Fitting a two-helix minibinder to a Tn5 transposase dimerisation domain

How do you cover a long, greasy strip of protein with just two helices? The site here is mostly helical, lined with aliphatic side chains and tryptophans and interrupted by a few charges. A binder has to match those shapes closely while leaving polar groups access to water or a partner. The target is a Tn5 transposase dimerisation domain-containing protein from Alphaproteobacteria.

Target sequence: MVKLIAVYCILAWRVFWTTMIGRSAPRADPHLAVTDHEIALLDRLVPDLPAGERSLFAYVVKIARLGGYIARSRDPPPGNLVMWRGFARLTDIALGAALAQTSPGCG

The 68-residue starting binder: DEILVKVLPELSKATAQAVKVYKFLSKGDHDSKEAKKKLKEYLKKVEKEYKKVVELWEKLLKELLEEA

Folding the sequences together gives this model.
């Protein structure tokens, strides 16, 4: 149970950091908040944002889109709730990708 | 357990660096060349500690998968 608590504590920290730094330094390197693997997943999962734009905020918006953020017009930046949902979904998808590298169980 | 002993110090270090960024951004003088250089230095320090936190997080996720 301790491992699960630690996972959620780190996730909460990532949500707060990503949300804040994405608003404050939107053109910074995405690696401030996400890994190479997560970047690759976000590019595949949310392909309708401009390709080749590797700004931090672009990936913040992609995470938020997984959480239900609707980026119509010039909406305000994503808040903590949609970022939390998006990060949680991204984590589940990353776990699924890791499972695909091992033999899937029957079932 | 051992994981909390490793996780809490790394989160504390990352938070300390992030607080410096938060305080710097709240002061309002972000546009000078000196301010941009300082921000870049703070962001490098946060990124370093953040990467350690993410590595622990990924290890915890893998361990949870192995226990399933």
């Amino acid at each position: 149970m301790v491992k699960l608590i630690a996972v959620y504590c780190i996730l909460a920290w990532r949500v707060f950091w990503t949300t804040m730094i994405g608003r404050s330094a939107p053109r910074a390197d995405p690696h401030l908040a996400v890994t190479d693997h997560e970047i690759a997943l976000l590019d595949r999962l949310v392909p309708d944002l401009p390709a080749g734009e590797r700004s931090l905020f672009a990936y913040v918006v992609k995470i938020a889109r997984l959480g239900g953020y609707i980026a119509r017009s010039r909406d305000p930046p994503p808040g903590n709730l949609v970022m939390w949902r998006g990060f949680a979904r991204l984590t589940d998808i990353a776990l699924g990708a890791a499972l695909a590298q091992t033999s899937p169980g029957c079932g | 357990d051992e994981i909390l002993v490793k996780v809490l110090p790394e989160l504390s270090k990352a938070t300390a660096q992030a607080v410096k960024v938060y305080k710097f951004l709240s002061k309002g003088d972000h546009d000078s060349k000196e301010a941009k250089k300082k921000l870049k230095e703070y962001l490098k320090k946060v990124e370093k500690e953040y990467k350690k936190v993410v590595e622990l997080w990924e290890k915890l996720l893998k361990e949870l998968l192995e226990e399933a």

Every structure and every conclusion about binding below comes from computational prediction, not measurement.

At the start, the binder's first helix runs along the target from V2 past I10, W13 and W17 to S24. The second comes back from the target's L32, past R14, to K3 and L95. Each candidate mutates the incumbent, the best design so far, and is compared with it.

Candidate 1. The L11F/A14L/L61F/L64D variant is predicted to reduce affinity sharply. In the incumbent, binder L11 and A14 lie against the target's W13, while L61 and L64 share the target's V7. Three mutations add bulk, and the fourth puts a carboxylate on a largely nonpolar patch. Crowding and buried charge are both plausible causes, but the variant has no reliable modelled pose to tell them apart. The starting design stays.

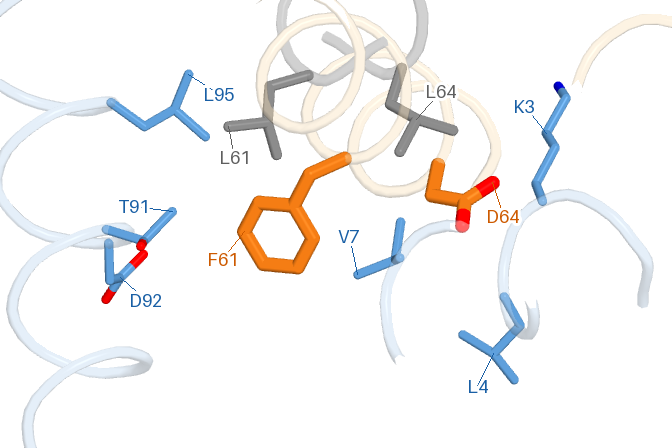
L61F and L64D near the target's K3, V7, T91 and L95, with old side chains in gray, new ones in orange and target residues in blue. The close-ups each come from a single predicted structure, whose polar contacts are dashed; the text goes by what most predictions agree on, which may be fewer bonds.

Candidate 2. Predicted affinity after V46Y/E47T/Y50M/W57I is reduced. These mutations strip two broad aromatic contacts from the second helix: Y50, which sits among the target's W13, R14, W17, L32 and A33, and W57, which spans the target's V7, I10, L11, R14 and T91. Both also make hydrogen bonds. Meanwhile, position 46 grows beside the target's W17, and position 47 loses its charge near the target's D29. No convincing pose emerges, so the blame cannot be assigned, and the set is dropped.

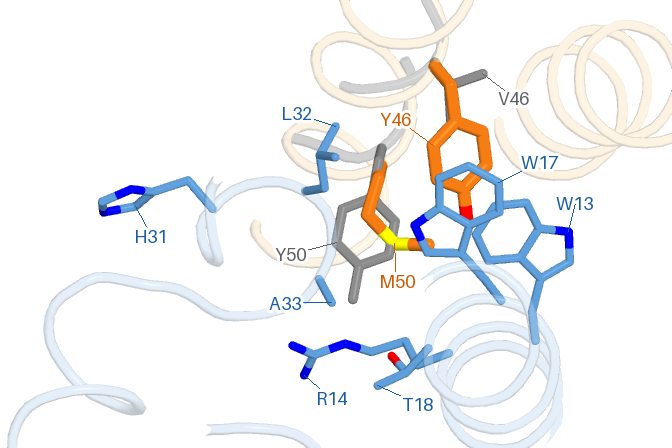
Y50M and V46Y, laid onto the earlier design's pose, beside the target's W13, R14, W17 and L32.

Candidate 3. If L64I is introduced, binding is expected to stay about the same. Isoleucine touches the target's K3, L4 and V7, just as leucine does. Near the end of the second helix, moving a branch along a nonpolar side chain seems to matter little. The incumbent keeps L64.

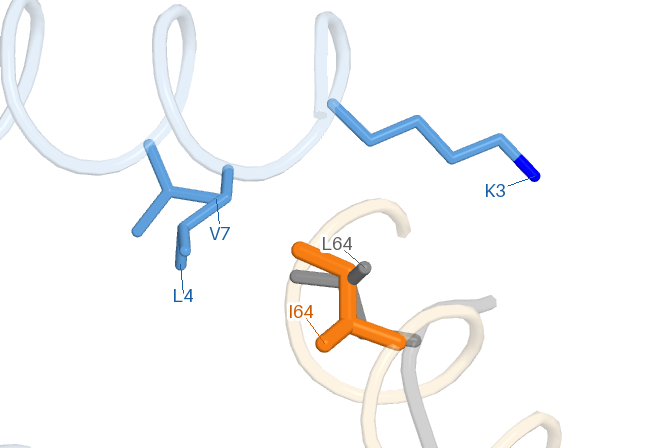
L64I beside the target's K3, L4 and V7.

Candidate 4. With Y50F/V54M/L61I/L65A, the binder is predicted to bind better. F50 gives up tyrosine's hydrogen bonds to the target's R14 and A33 backbone, along with its W17 contact, but reaches the target's loop at V34 and T35. The longer M54 keeps R14 and also reaches T35. Further along, I61 trades the target's V7, T91 and L95 for A94, and A65 rests on A98 and L99. Fuller packing against the loop may outweigh the lost hydrogen bonds, though no mutation is tested alone. All four enter the incumbent.

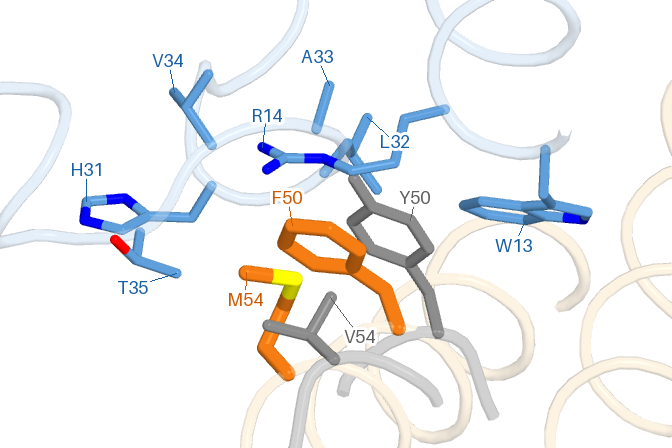
Y50F and V54M with the target's W13, R14 and the stretch from H31 to T35.

Candidate 5. L11M is modelled as a strongly affinity-reducing change. Binder L11 nestles among the target's C9, I10 and W13, whereas methionine keeps only W13. Contacts shift along the first helix too: its start lets go of the target's V2 and K3, and its middle picks up new ones with F16, W17 and M20. Methionine is also nonpolar, so leucine's branched shape is probably what seats this helix. L11 stays.

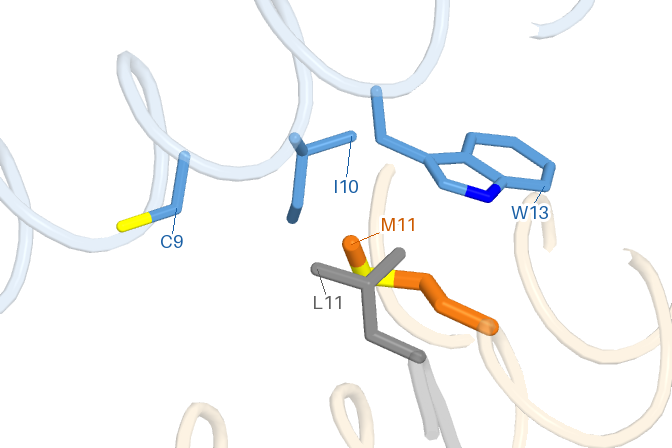
L11M against the target's C9, I10 and W13.

Candidate 6. Computed affinity after L25D is greatly reduced. Binder L25 only grazes the target's M20, I21 and S24, and aspartate settles against S24. The effect travels, with binder L11 losing the target's I10 and binder V21 losing W17. A charge may be costly to strip of water beside this nonpolar edge, and aspartate is also a poor helix former. Even a lightly engaged position can matter, and L25 is retained.

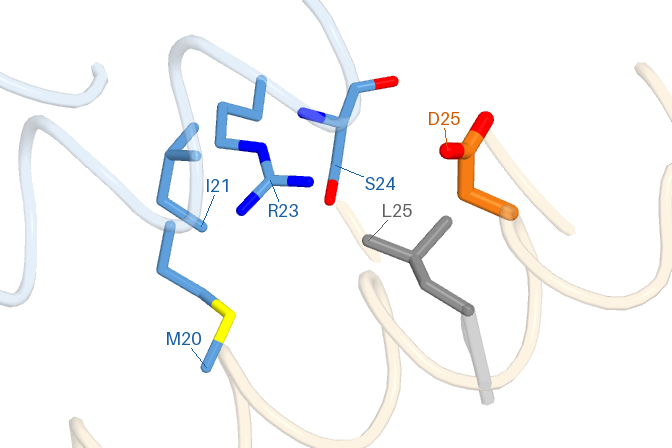
L25D near the target's M20, I21, R23 and S24.

Candidate 7. If Q17A/L64I/E66R/E67D is introduced, binding is predicted to improve. I64 adds the target's L95 to its K3 contact. The shorter D67 keeps the salt bridge to the target's K3 but no longer packs against it, and R66 just brushes the target's T102. Position 17 makes no lasting contact either way, though alanine could stabilize the helix. Binder T15 actually loses its hydrogen bond to the target's W13, so the contacts offer no clear explanation. All four mutations are carried forward.

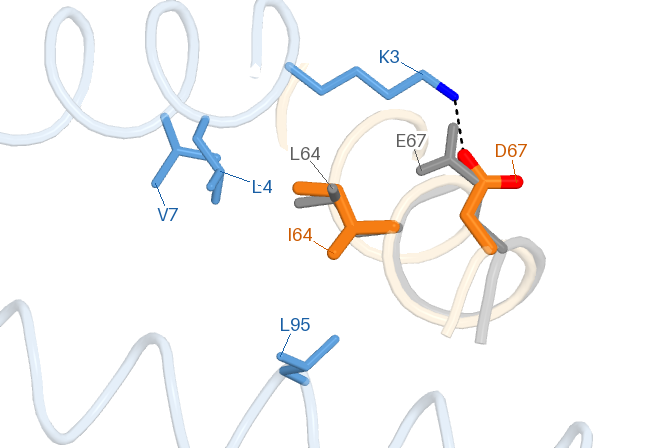
L64I and E67D with the target's K3, L4, V7 and L95.

Candidate 8. With I64L, the binder should bind about equally well, according to the prediction. This reversal keeps the target's K3 contact and gives up L95. Together with candidate 3, it suggests that the previous gain came from some combination of Q17A, E66R and E67D. The incumbent retains I64.

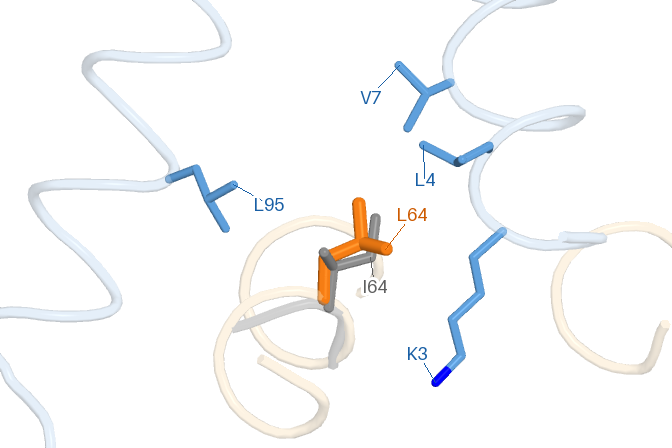
I64L beside the target's K3, L4, V7 and L95.

Candidate 9. The V46I/W57F variant is predicted to lower affinity. I46 touches the same target tryptophans as valine, W13 and W17. The smaller ring of F57 keeps the target's I10, L11 and T91 but no longer reaches V7. That loss might matter, or the extra carbon at position 46 might crowd the tryptophans, and this pair cannot separate the two. Neither mutation is kept.

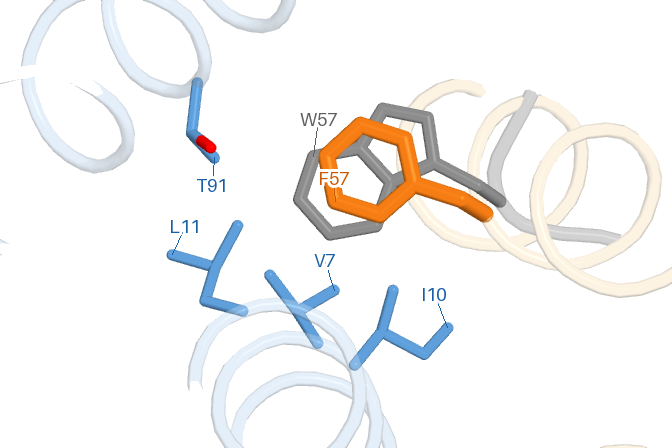
W57F among the target's V7, I10, L11 and T91.

Candidate 10. Affinity after L4M/V46I is computed to fall steeply. M4 touches the target's V2 and A6 as leucine does, and I46 again meets W13 and W17, so the contacts do not explain the drop. V46I appears in both this candidate and the last, which makes it a suspect, but it is never tested alone. Methionine's flexibility may add a cost of its own. The incumbent stands.

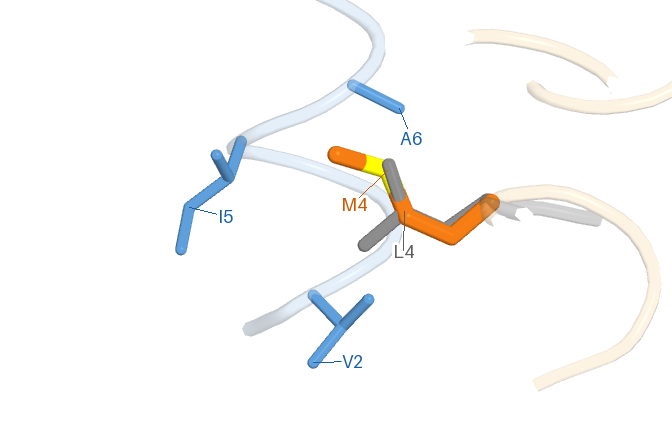
L4M next to the target's V2, I5 and A6.

Candidate 11. If D1S is introduced, the prediction is that binding will improve. At the binder's N-terminal tip, aspartate touches the target's V2 and K3, while serine touches only V2. Losing a contact, and a negative charge near a lysine, does not obviously explain a gain. Perhaps a small neutral residue sits more easily against the valine. S1 joins the incumbent.

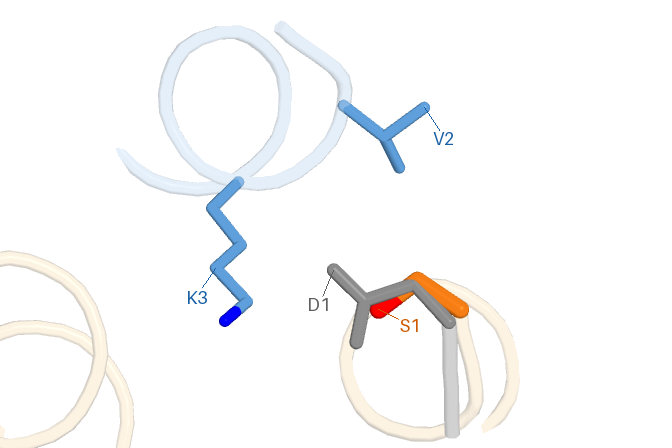
D1S by the target's V2 and K3.

Candidate 12. With L43M/E47S/M54W/I61Y, the binder is expected to bind much worse. In the incumbent, L43 packs against the target's W17, I21 and L32, and E47 sits near the like-charged D29. Binder M54 fits against the target's R14 and T35, and I61 against A94. Large rings at those last two positions could overfill the interface and swamp any relief from removing the charge. Without a trustworthy pose, that remains a guess. The set is discarded.

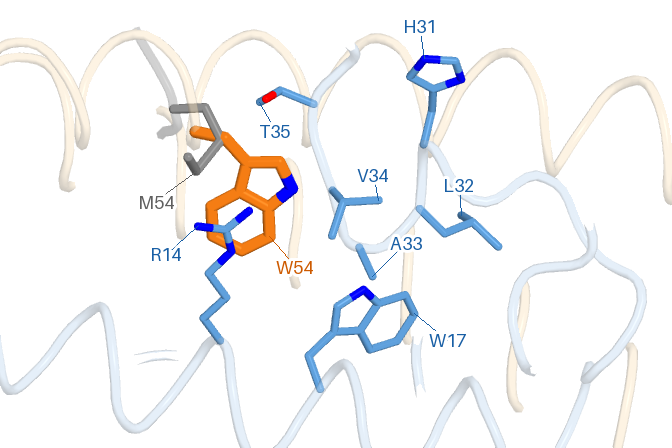
M54W near the target's R14, W17 and residues H31 to T35.

Candidate 13. L11E/A14L/V46D/W57F is predicted to be a severely affinity-reducing combination. Binder L11, A14 and V46 all pack on the target's W13, and the variant surrounds that ring with two carboxylates and a bulkier leucine. It also shrinks the ring that faces the target's V7 and I10. No dependable pose results. Buried charge is a likely contributor, although the four mutations cannot be disentangled, and none is adopted.

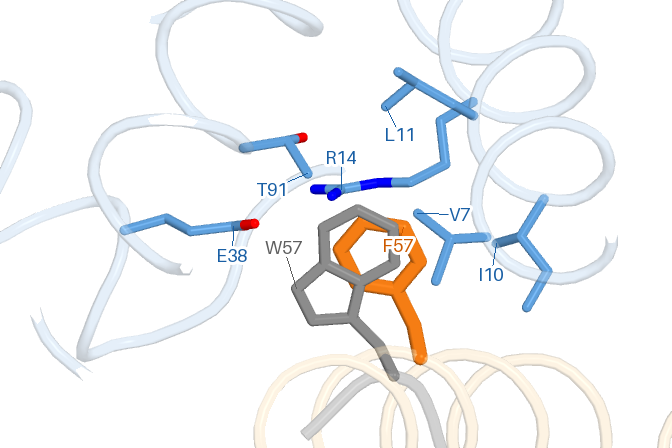
W57F with the target's V7, I10, L11, R14, E38 and T91.

Candidate 14. Modelled affinity after L4V/W57E is improved. V4 keeps the target's V2 and trades A6 for K3. E57 keeps only the target's I10, giving up tryptophan's contacts with V7, L11 and T91. Elsewhere, binder V21 gains the target's M20, binder I64 gains the target's L4, and binder E47 is no longer close to the target's D29. Less bulk may let both helices settle, though the credit cannot be divided. Despite its broad contacts, W57 is dispensable in this setting. Both mutations enter the incumbent.

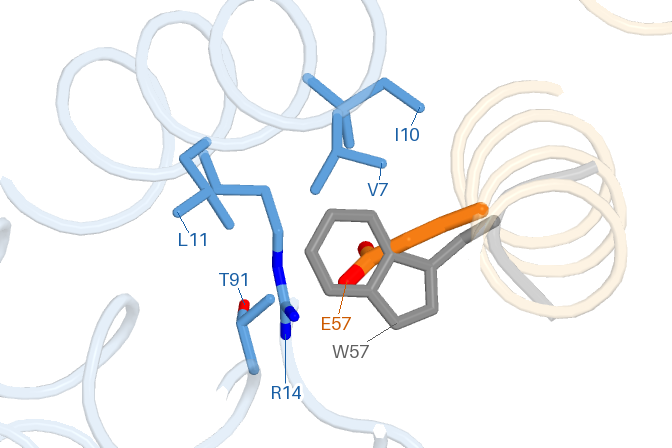
W57E beside the target's V7, I10, L11, R14 and T91.

Candidate 15. If L43K is introduced, binding is predicted to weaken. Leucine bridges the target's W17 and L32, while lysine keeps only L32. Binder V46 also loses the target's W13, and binder V21 loses M20. New hydrogen bonds, from binder T15 to the target's W13 and from E57 to T91, apparently do not compensate. This spot seems to prefer a compact nonpolar side chain, and L43 stays.

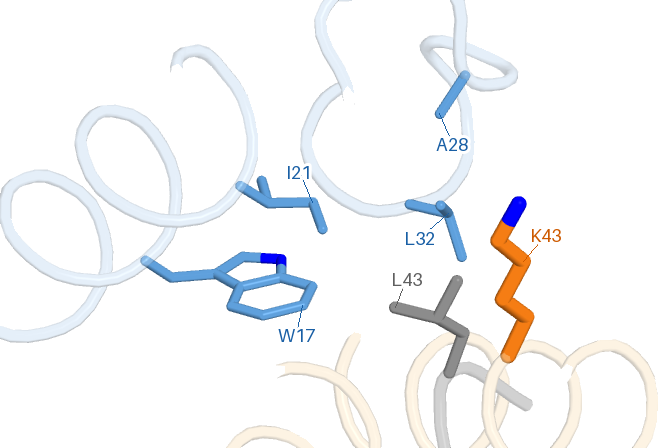
L43K near the target's W17, I21, A28 and L32.

Candidate 16. With I61V, the binder is computed to bind about equally well. Valine reaches the target's A94 and L95 just as isoleucine now does, so the extra carbon seems to add little. The incumbent keeps I61.

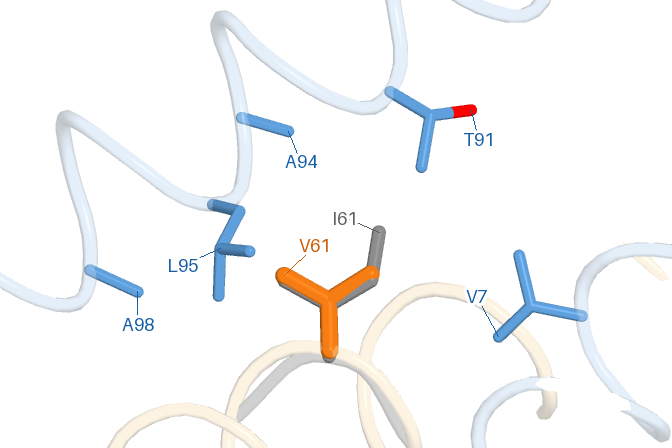
I61V facing the target's T91, A94, L95 and A98.

The best design overall is candidate 14, which is predicted to bind far better than the start and has a confidently modelled interface. It carries D1S/L4V/Q17A/Y50F/V54M/W57E/L61I/L64I/L65A/E66R/E67D.

Final sequence: SEIVVKVLPELSKATAAAVKVYKFLSKGDHDSKEAKKKLKEYLKKVEKEFKKVMELEEKLIKEIARDA

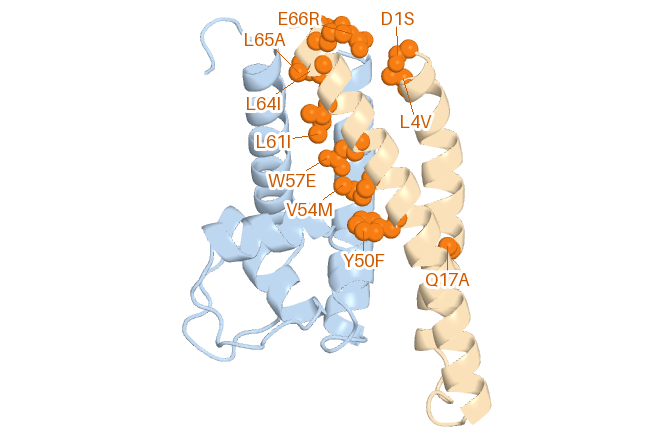
The final complex, with the target in pale blue, the binder in pale orange and side chains that differ from the start as orange spheres.

So what does this target want? The predictions favor well-fitted nonpolar side chains around its I10, W13 and W17. The clearest preferences are leucine at binder position 11, against the target's C9, I10 and W13, and leucine at 43, between W17 and L32. Binder A14, A18, V21 and V46 complete the packing around the tryptophans. F50 and M54 extend it to the target's R14 and the loop at T35, although their benefit is seen only as part of a group.

Toward the target's K3 and L95, the predictions are more forgiving. Binder position 61 accepts isoleucine or valine, and 64 accepts leucine or isoleucine, while the acidic E63 and D67 pair with the target's K3. The favored design also has serine at position 1, and valine at 4 together with glutamate at 57, so a large ring there is not required.

The predictions argue against methionine at binder position 11, aspartate at 25 and lysine at 43. Less certainly, because the mutations come in groups, they discourage added bulk at 14 and 46, large rings at 54 and 61, and acids packed against the target's W13.